# Designing a helical minibinder against an anti-sigma factor antagonist

The binder in this review covers a groove-like stretch of surface built from several helices and the loops beside them. Greasy side chains sit at its center, with charged and small polar residues around them. The target is an anti-sigma factor antagonist from Bacillota, a class of protein that helps control transcription by binding anti-sigma factors. The structures and outcomes below are all computed, not measured: each mutation is judged on a predicted complex and how favorable its interface looks.

Target sequence: MGLEILKKFDKDDNQWVVSPIGEIDIYTSDEFKNMLLQLVEEEGTDITIVGDSLEYIDSTGLGVLISILKKLKESNNTITITNIKPSIKKLLELTSLDKVFIIKE

Starting binder sequence: SKSKRQKKLAKLLEESAYDIFDFVFDYLIKKEIDKEYIRIILRFIYQQFKKAAEKLKNEKLAENLEKILKKYLKKVD

Co-folded model of the target and the binder:
């Protein structure tokens, strides 16, 4: 399973909206990280990760998100994650990362 | 032999592990979470990274991940 990433800048909310499609794992996490880093360099704003089409994410993918969050916090920005599958939400809860990101339905 | 891709993936996994362990540990300590619960969370995180390392079939990487866990468990003490 590969990874496709849709992205757009939402001018009304002044944030990036990123929609990963497929799986974020050890084999695709580098692609995900590089793309997010480019967005942060282009506009250092909040990022919303739309989880509707995110089939899977493992610890490597979560590490990418933490790396990006560390950069965003330098400018008082954060990461919101929406509409993720119950299995992904549980992974966030068991690692306590659900308290670090803004999780929305 | 050693492929450039496999070396890059191992490095990414180790960097992700350090980032998560460091960030979560600092967060849990700052929130004054019970030390035994912190250890449980850290061990769970380790198991997730161990599963990812097993996909790469890299025993040295698995050993390095265990060393990272032990470093943070010692910091809890």
């Amino acid at each position: 399973m590969g990874l496709e990433i849709l992205k757009k800048f939402d001018k009304d909310d002044n944030q990036w909206v990123v929609s990963p499609i497929g799986e974020i794992d050890i084999y695709t996490s580098d692609e995900f990280k590089n793309m997010l880093l480019q967005l942060v360099e282009e506009e250092g704003t909040d990022i919303t990760i739309v989880g509707d089409s995110l089939e899977y994410i493992d610890s490597t993918g979560l590490g990418v998100l933490i790396s990006i969050l560390k950069k965003l916090k330098e400018s008082n920005n954060t990461i919101t994650i929406t509409n993720i599958k119950p299995s992904i939400k549980k992974l966030l809860e068991l690692t306590s990362l659900d308290k670090v990101f803004i999780i929305k339905e | 032999s050693k492929s450039k891709r496999q070396k890059k993936l191992a490095k990414l996994l180790e960097e992700s592990a350090y980032d998560i362990f460091d960030f979560v540990f600092d967060y849990l300590i700052k929130k004054e979470i019970d030390k035994e619960y912190i250890r449980i969370i850290l061990r769970f995180i380790y198991q997730q990274f161990k599963k990812a390392a097993e996909k790469l079939k890299n025993e040295k990487l698995a050993e390095n991940l265990e060393k990272i866990l032990k470093k943070y468990l010692k910091k809890v003490d």

On the target, one edge of the site runs through I26, Y27, S29, D30 and K33. The middle holds S59, T60, L62, G63, I66, L69 and K70, and the far edge holds L91, L94, T95, L97, K99 and V100. The binder is a 77-residue minibinder that makes its contacts through its first two helices. Helix 1 lays L9, L12, L13, S16, I20 and F23 along the site, with K8, E15 and D19 forming salt bridges to the target's D30, K33 and K70. Helix 2 adds I41, F44, I45, Q48, F49 and L56. Both chains have a Y27, so the owner is always stated.

The starting design is the first baseline. Each step is compared with the baseline of the moment, which changes only when a step improves on it.

## Step 1: F44M + L56F

Together, these helix 2 mutations are predicted to be strongly damaging, and the baseline stays. F44 packs on the target's L91, L94 and T95, while L56 packs on the target's I26 and Y27. With M44 and F56, the complex is no longer predicted with confidence, so no new contacts can be read. Both mutations reshape greasy contacts, which may upset the fit, but the pair doesn't show which one matters more.

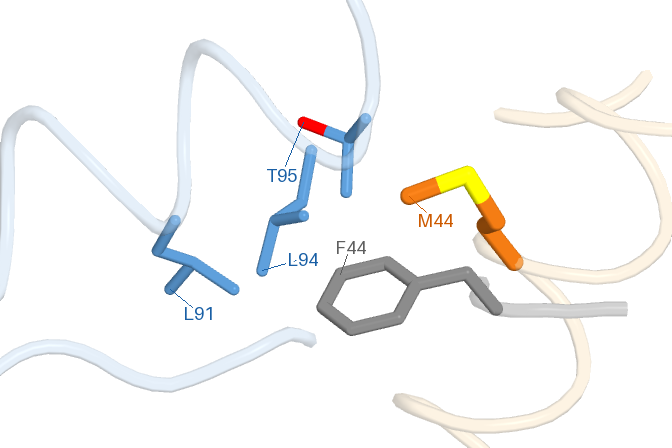
Close-up of F44M near the target's L91, L94 and T95, with the old side chain in gray, the new one in orange and the target's residues in blue. These views use one predicted model apiece and draw its polar contacts as dashes; only those that persist from model to model count as bonds in the text.

## Step 2: L9Y + F44W + A52K

This trio, too, is predicted to be strongly damaging, so the baseline is unchanged. In the baseline, L9 packs on the target's I26 and Y27, F44 on L91, L94 and T95, and the small A52 lies lightly against D58, S59 and T60. The mutant complex has no reliable predicted arrangement. All three new side chains are larger, so crowding is a plausible cause, though it can't be pinned to one position.

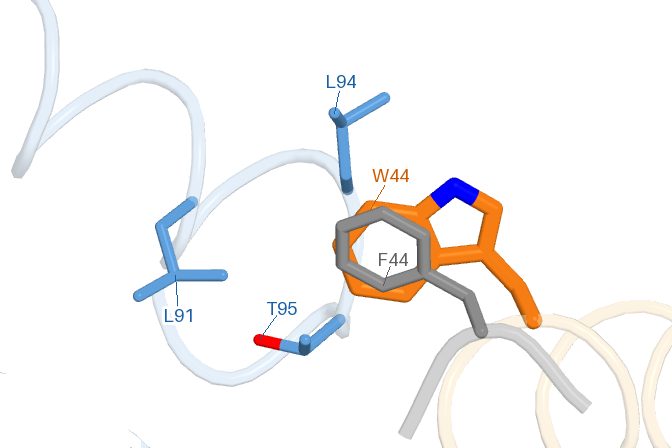
Close-up of F44W beside the target's L91, L94 and T95.

## Step 3: I41L + I45V

Here two helix 2 isoleucines change to close relatives, and the result is predicted to be strongly damaging. The baseline holds. I41 and I45 both pack on the target's T95, and the model loses confidence in the complex once they become L41 and V45. The replacements are just as greasy, so hydrophobicity alone doesn't account for the drop. The contacts don't explain it further.

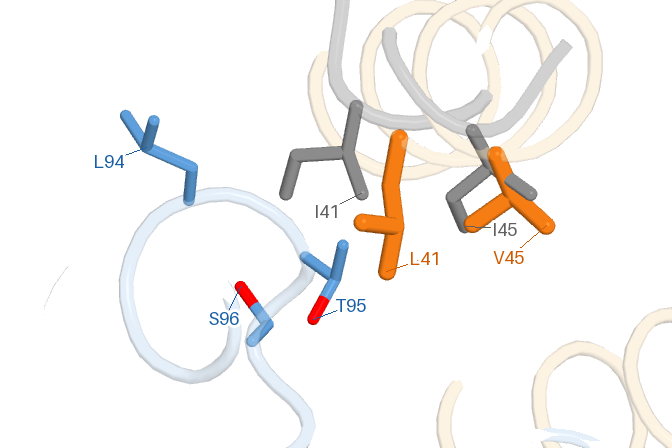
Close-up of I41L and I45V near the target's L94, T95 and S96.

## Step 4: D19S + F49Q

The mutations D19S on helix 1 and F49Q on helix 2 are predicted to be damaging as a pair, and the baseline is kept. D19 forms a salt bridge with the target's K70, whereas S19 only grazes I66. F49 packs on the target's S59, and Q49 keeps just a light touch there. I20 gains packing on S59 and I66, but E15 loses its salt bridge with K33. A likely contributor is charge: serine can't replace aspartate's attraction to a lysine. The share owed to F49Q stays unknown.

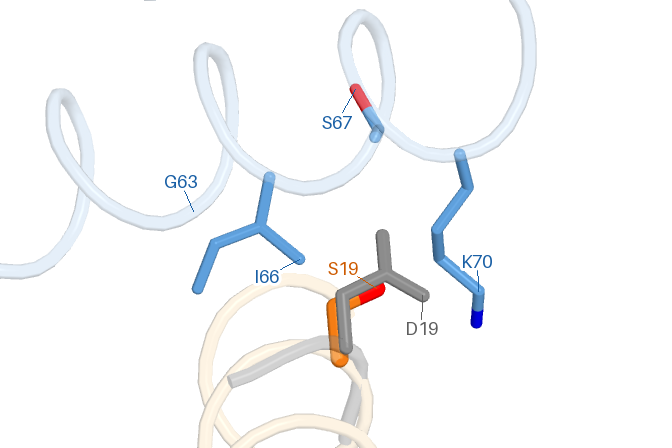
Close-up of D19S near the target's G63, I66, S67 and K70.

## Step 5: F44V

Tested alone, F44V is predicted to be damaging, and the baseline remains. F44 reaches the target's L91, L94 and T95; V44 packs only on L94. Nearby, I41 moves its packing from T95 to S96, and on helix 1 the salt bridge between E15 and the target's K33 disappears. Valine is much smaller than phenylalanine, which probably explains the narrower contact at this position.

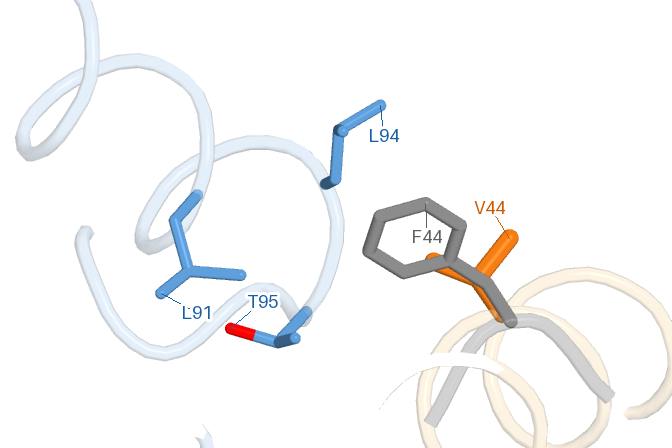
Close-up of F44V beside the target's L91, L94 and T95.

## Step 6: E15I

The single mutation E15I on helix 1 is predicted to be damaging, leaving the baseline as it was. E15 holds a salt bridge with the target's K33, while I15 has no lasting contact with the target. Two neighbors suffer as well: K8 loses its salt bridge with D30, and S16 loses its hydrogen bond to the backbone of T60 along with its packing there. The simplest inference is that a greasy side chain has nothing to offer a lysine.

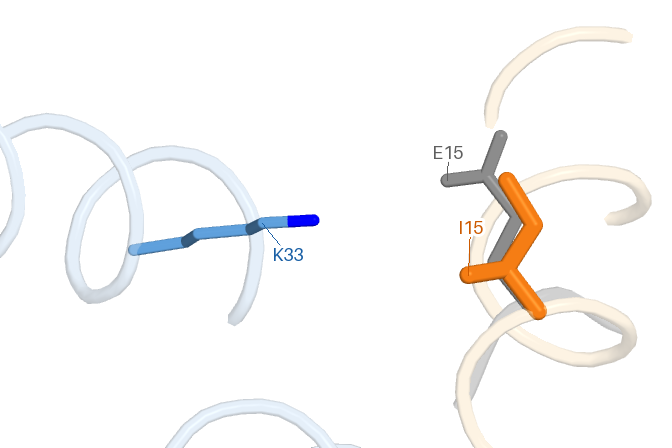
Close-up of E15I near the target's K33.

## Step 7: L13A

L13A, again a lone change on helix 1, is predicted to be advantageous and becomes the new baseline. L13 packs on the target's I26; A13 makes only slight contact with I26 and T60. Meanwhile R5, two turns earlier on the helix, gains a salt bridge with the target's D30. The smaller side chain may ease crowding at this spot, which would fit a gain that comes despite less packing.

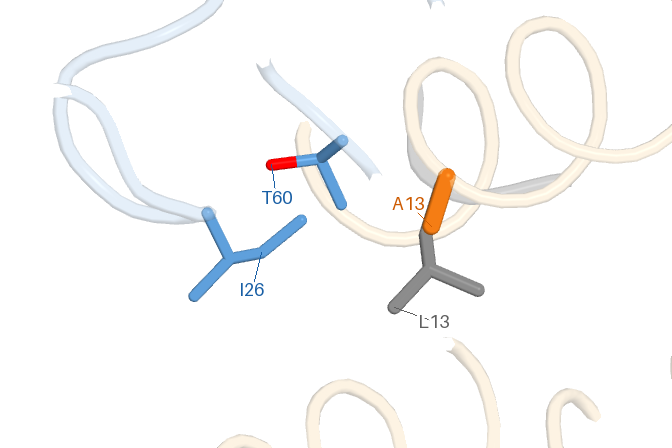
Close-up of L13A near the target's I26 and T60.

## Step 8: K8I + E15Q

Made on the A13 baseline, this helix 1 pair is predicted to be tolerated, with no clear change either way, so it isn't carried forward. K8 now only brushes the target's D30, and I8 does the same. E15 has its salt bridge with K33, which Q15 reduces to a light touch. D19 gains a hydrogen bond to the target's S67, and this may offset part of the loss. Glutamine at least remains polar beside the lysine, unlike the isoleucine of step 6.

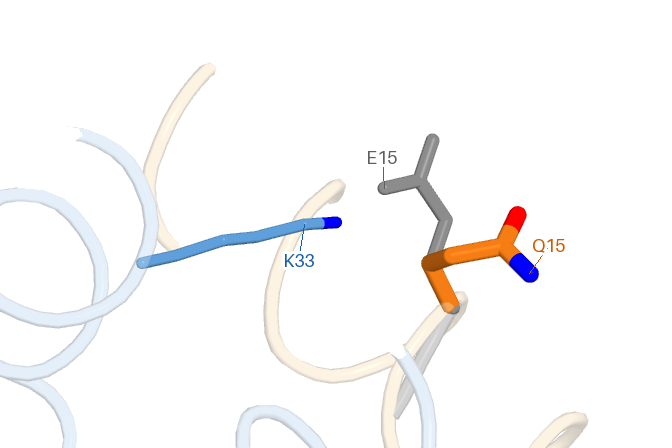
Close-up of E15Q near the target's K33.

## Step 9: I45M + L56W

On helix 2, I45M and L56W are together predicted to be strongly damaging, and the baseline does not move. I45 packs on the target's T95, and L56 packs on I26 and Y27 at the opposite edge of the site. The mutant complex can't be modelled with confidence, so its contacts are unknown. Tryptophan is far bulkier than leucine and may not fit, but the effect of I45M can't be separated from it.

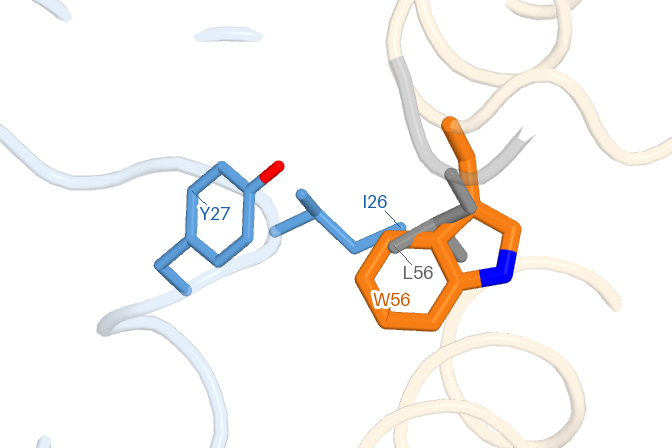
Close-up of L56W near the target's I26 and Y27.

## Step 10: A13R + L28M + I41F

These three mutations are predicted to be strongly damaging in combination, so the baseline stands. A13 lies lightly against the target's I26 and T60, L28 is near S96, and I41 packs on T95. No trustworthy complex is predicted after the change. A13R puts a long, charged side chain where a small one had just proved favorable, and I41F adds bulk. Either could be at fault, and the combination doesn't tell them apart.

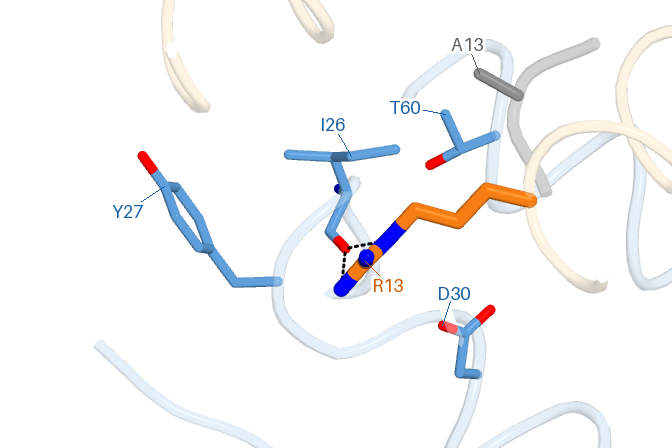
Close-up of A13R near the target's I26, Y27, D30 and T60.

## Step 11: F23Y + I41T + K74A

This combination spans all three helices. It is predicted to be advantageous and becomes the baseline. Y23 keeps the packing of F23 on the target's I66, L69, K70 and V100, giving up only K73. T41 still packs on T95, as I41 does. Position 74 has no lasting contact with the target before or after. Y37 gains a hydrogen bond to the target's S96. Y23 keeps an aromatic ring and T41 is more polar than isoleucine, changes that may suit a partly polar edge, but none of the three can claim the gain alone.

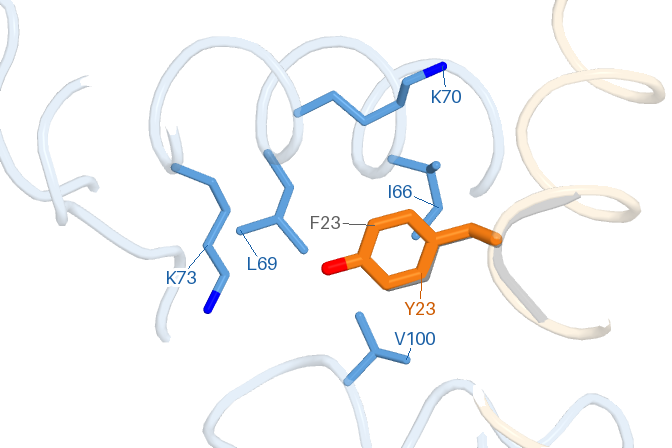
Close-up of F23Y near the target's I66, L69, K70, K73 and V100.

## Step 12: S16E

S16E, made alone on helix 1, is predicted to be damaging, and the baseline is retained. The side chain of S16 hydrogen-bonds to the backbone of the target's T60 and packs on T60 and G63. E16 keeps the packing but not the hydrogen bond. D19 picks up a hydrogen bond to S67, while L9 loses I26 and L12 loses S29. Glutamate is larger and charged, so it may simply be a poor fit where a small hydroxyl side chain does well.

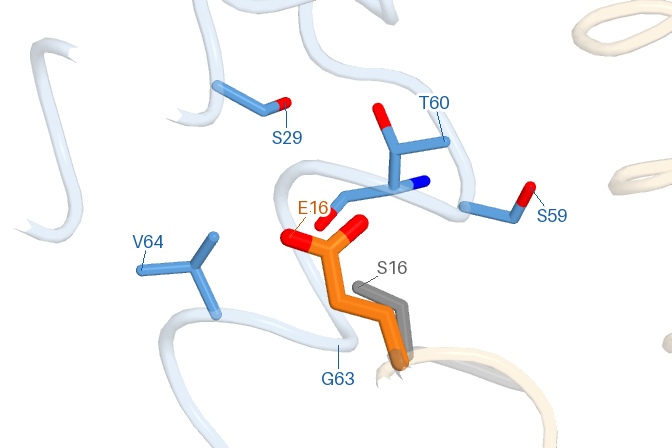
Close-up of S16E near the target's S29, S59, T60, G63 and V64.

## Step 13: L9R + F44Q

With one mutation on each of the two contacting helices, this pair is predicted to be advantageous and gives a new baseline. R9 still packs on the target's Y27 but leaves I26, and Q44 keeps L94 while giving up L91 and T95. R5 loses its contacts with Y27 and D30. In return, the binder's Y27 hydrogen-bonds to the backbone of the target's K99, T41 hydrogen-bonds to S96, and the backbone of F49 hydrogen-bonds to S59. The new polar contacts may outweigh the lost packing, though the two mutations' shares can't be separated.

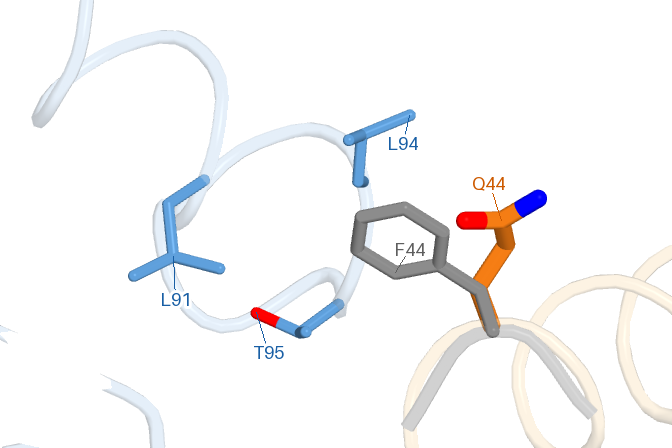
Close-up of F44Q near the target's L91, L94 and T95.

## Step 14: L12I + Q44F + A52V

This set, which includes a return to phenylalanine at position 44, is predicted to be tolerated, and the baseline is kept. I12 packs on the target's I26 and D30 where L12 packs on S29 and D30. F44 regains L91 and T95 alongside L94. V52 packs on I26 and T60 instead of D58. Against that, E15 loses its salt bridge with K33, T41 its hydrogen bond to S96, and F49 its backbone hydrogen bond to S59. More greasy packing and fewer polar contacts may roughly cancel out.

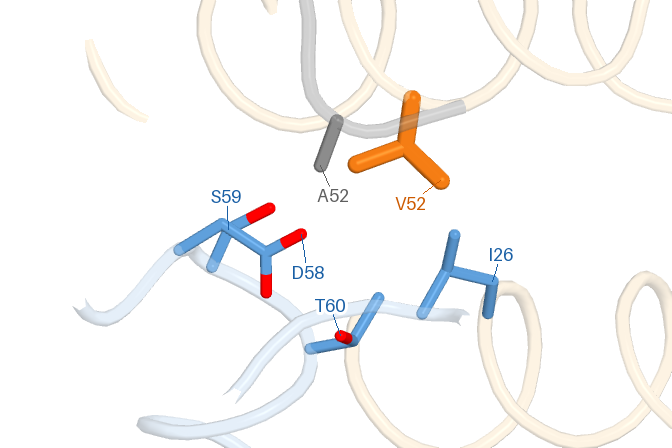
Close-up of A52V near the target's I26, D58, S59 and T60.

## Step 15: D34S

D34S lies in a binder loop and is predicted to be tolerated; the baseline does not change. Neither D34 nor S34 has a lasting contact with the target. Even so, K55 on helix 2 loses its salt bridge with the target's D25, its packing on I26 and its backbone hydrogen bond to Y27. The contacts don't explain why losing these leaves the prediction level.

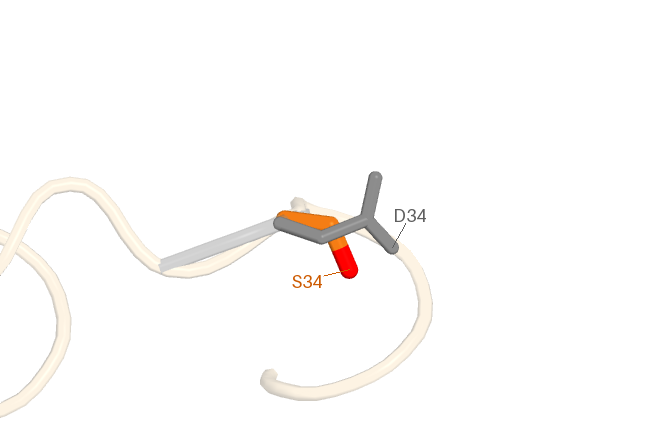
Close-up of D34S, with no target residue close enough to be drawn.

## Step 16: S16E + Y37T + Q44F

Combined, these three mutations are predicted to be strongly damaging, so the baseline remains in place. E16 again packs on the target's T60 and G63 without the hydrogen bond that S16 makes to the backbone of T60. T37 loses the hydrogen bond from Y37 to S96, and T41 loses its own bond to the same residue. F44 does recover packing on L91 and T95. Lost polar contacts are the likeliest reason. S16E is also damaging alone in step 12, but the shares here remain open.

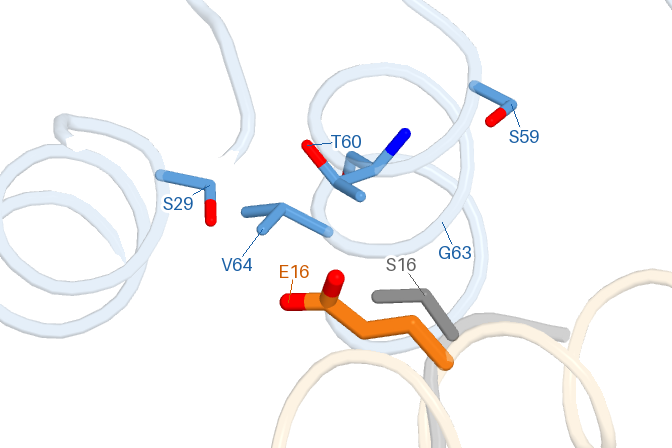
Close-up of S16E near the target's S29, S59, T60, G63 and V64, here made together with Y37T and Q44F.

## Step 17: E14I + I20L

The helix 1 pair E14I and I20L is predicted to be tolerated, and the baseline is not replaced. Position 14 has no lasting contact with the target in either form. I20 packs on the target's L62, G63, I66 and L97, whereas L20 keeps only L97. D19 gains a hydrogen bond to S67. Leucine is as greasy as isoleucine and the same size, which may be why the narrower contact costs so little.

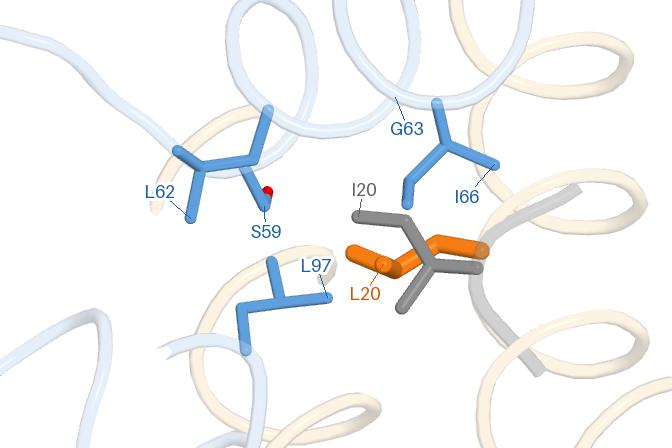
Close-up of I20L near the target's S59, L62, G63, I66 and L97.

## The best design

The best design overall is the baseline set in step 13. It differs from the start by L9R, L13A, F23Y, I41T, F44Q and K74A, and its binding is predicted to be far better than the starting design's.

Final binder sequence: SKSKRQKKRAKLAEESAYDIFDYVFDYLIKKEIDKEYIRITLRQIYQQFKKAAEKLKNEKLAENLEKILKKYLAKVD

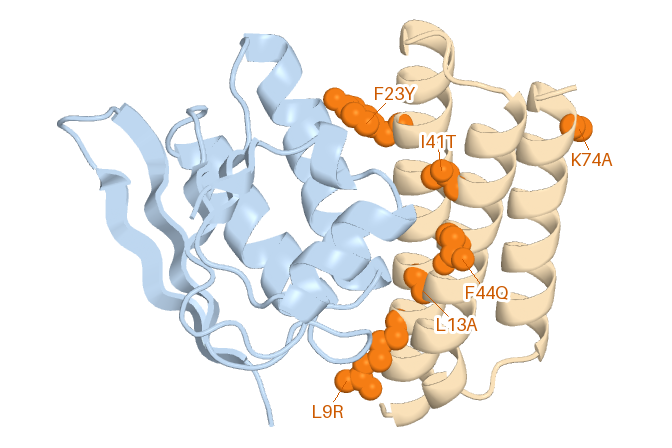
The whole final complex, with the target in pale blue, the binder in pale orange and the side chains that differ from the start shown as orange spheres.

## What this target wants from a binder

The predictions favor a greasy center with well-placed polar contacts around it. On helix 1, I20, Y23 and V24 cover the target's L62, I66, L69, L97 and V100. Position 20 needs a greasy side chain, and leucine appears acceptable there. Position 23 suits an aromatic one, with tyrosine part of a favorable combination.

Charge matters along the same helix. An acid at 15 faces K33: isoleucine alone is damaging, while glutamine is tolerated alongside K8I. An acid at 19 faces K70, and losing it is damaging in company with F49Q. Position 16 favors a small serine that can bond to the backbone of T60, and glutamate is best avoided. Position 13 favors alanine over leucine, and arginine appears only in a strongly damaging set.

On helix 2, the T95 and S96 edge seems to accept polar side chains. T41 and Y37 both bond to S96 in the final model, though neither is tested alone. Position 44 is less settled: valine alone is damaging, and glutamine arrives in a favorable pair, yet a return to phenylalanine is tolerated in one combination and part of a strongly damaging one. I45 and L56 are best left alone for now, since every set that changes them is strongly damaging, though none isolates them.

At the I26 and Y27 edge, arginine at 9 belongs to a favorable pair, while tyrosine appears only in a damaging trio. Overall, the predictions favor keeping the salt bridges and the bond to T60, and avoiding added bulk where the binder already sits close.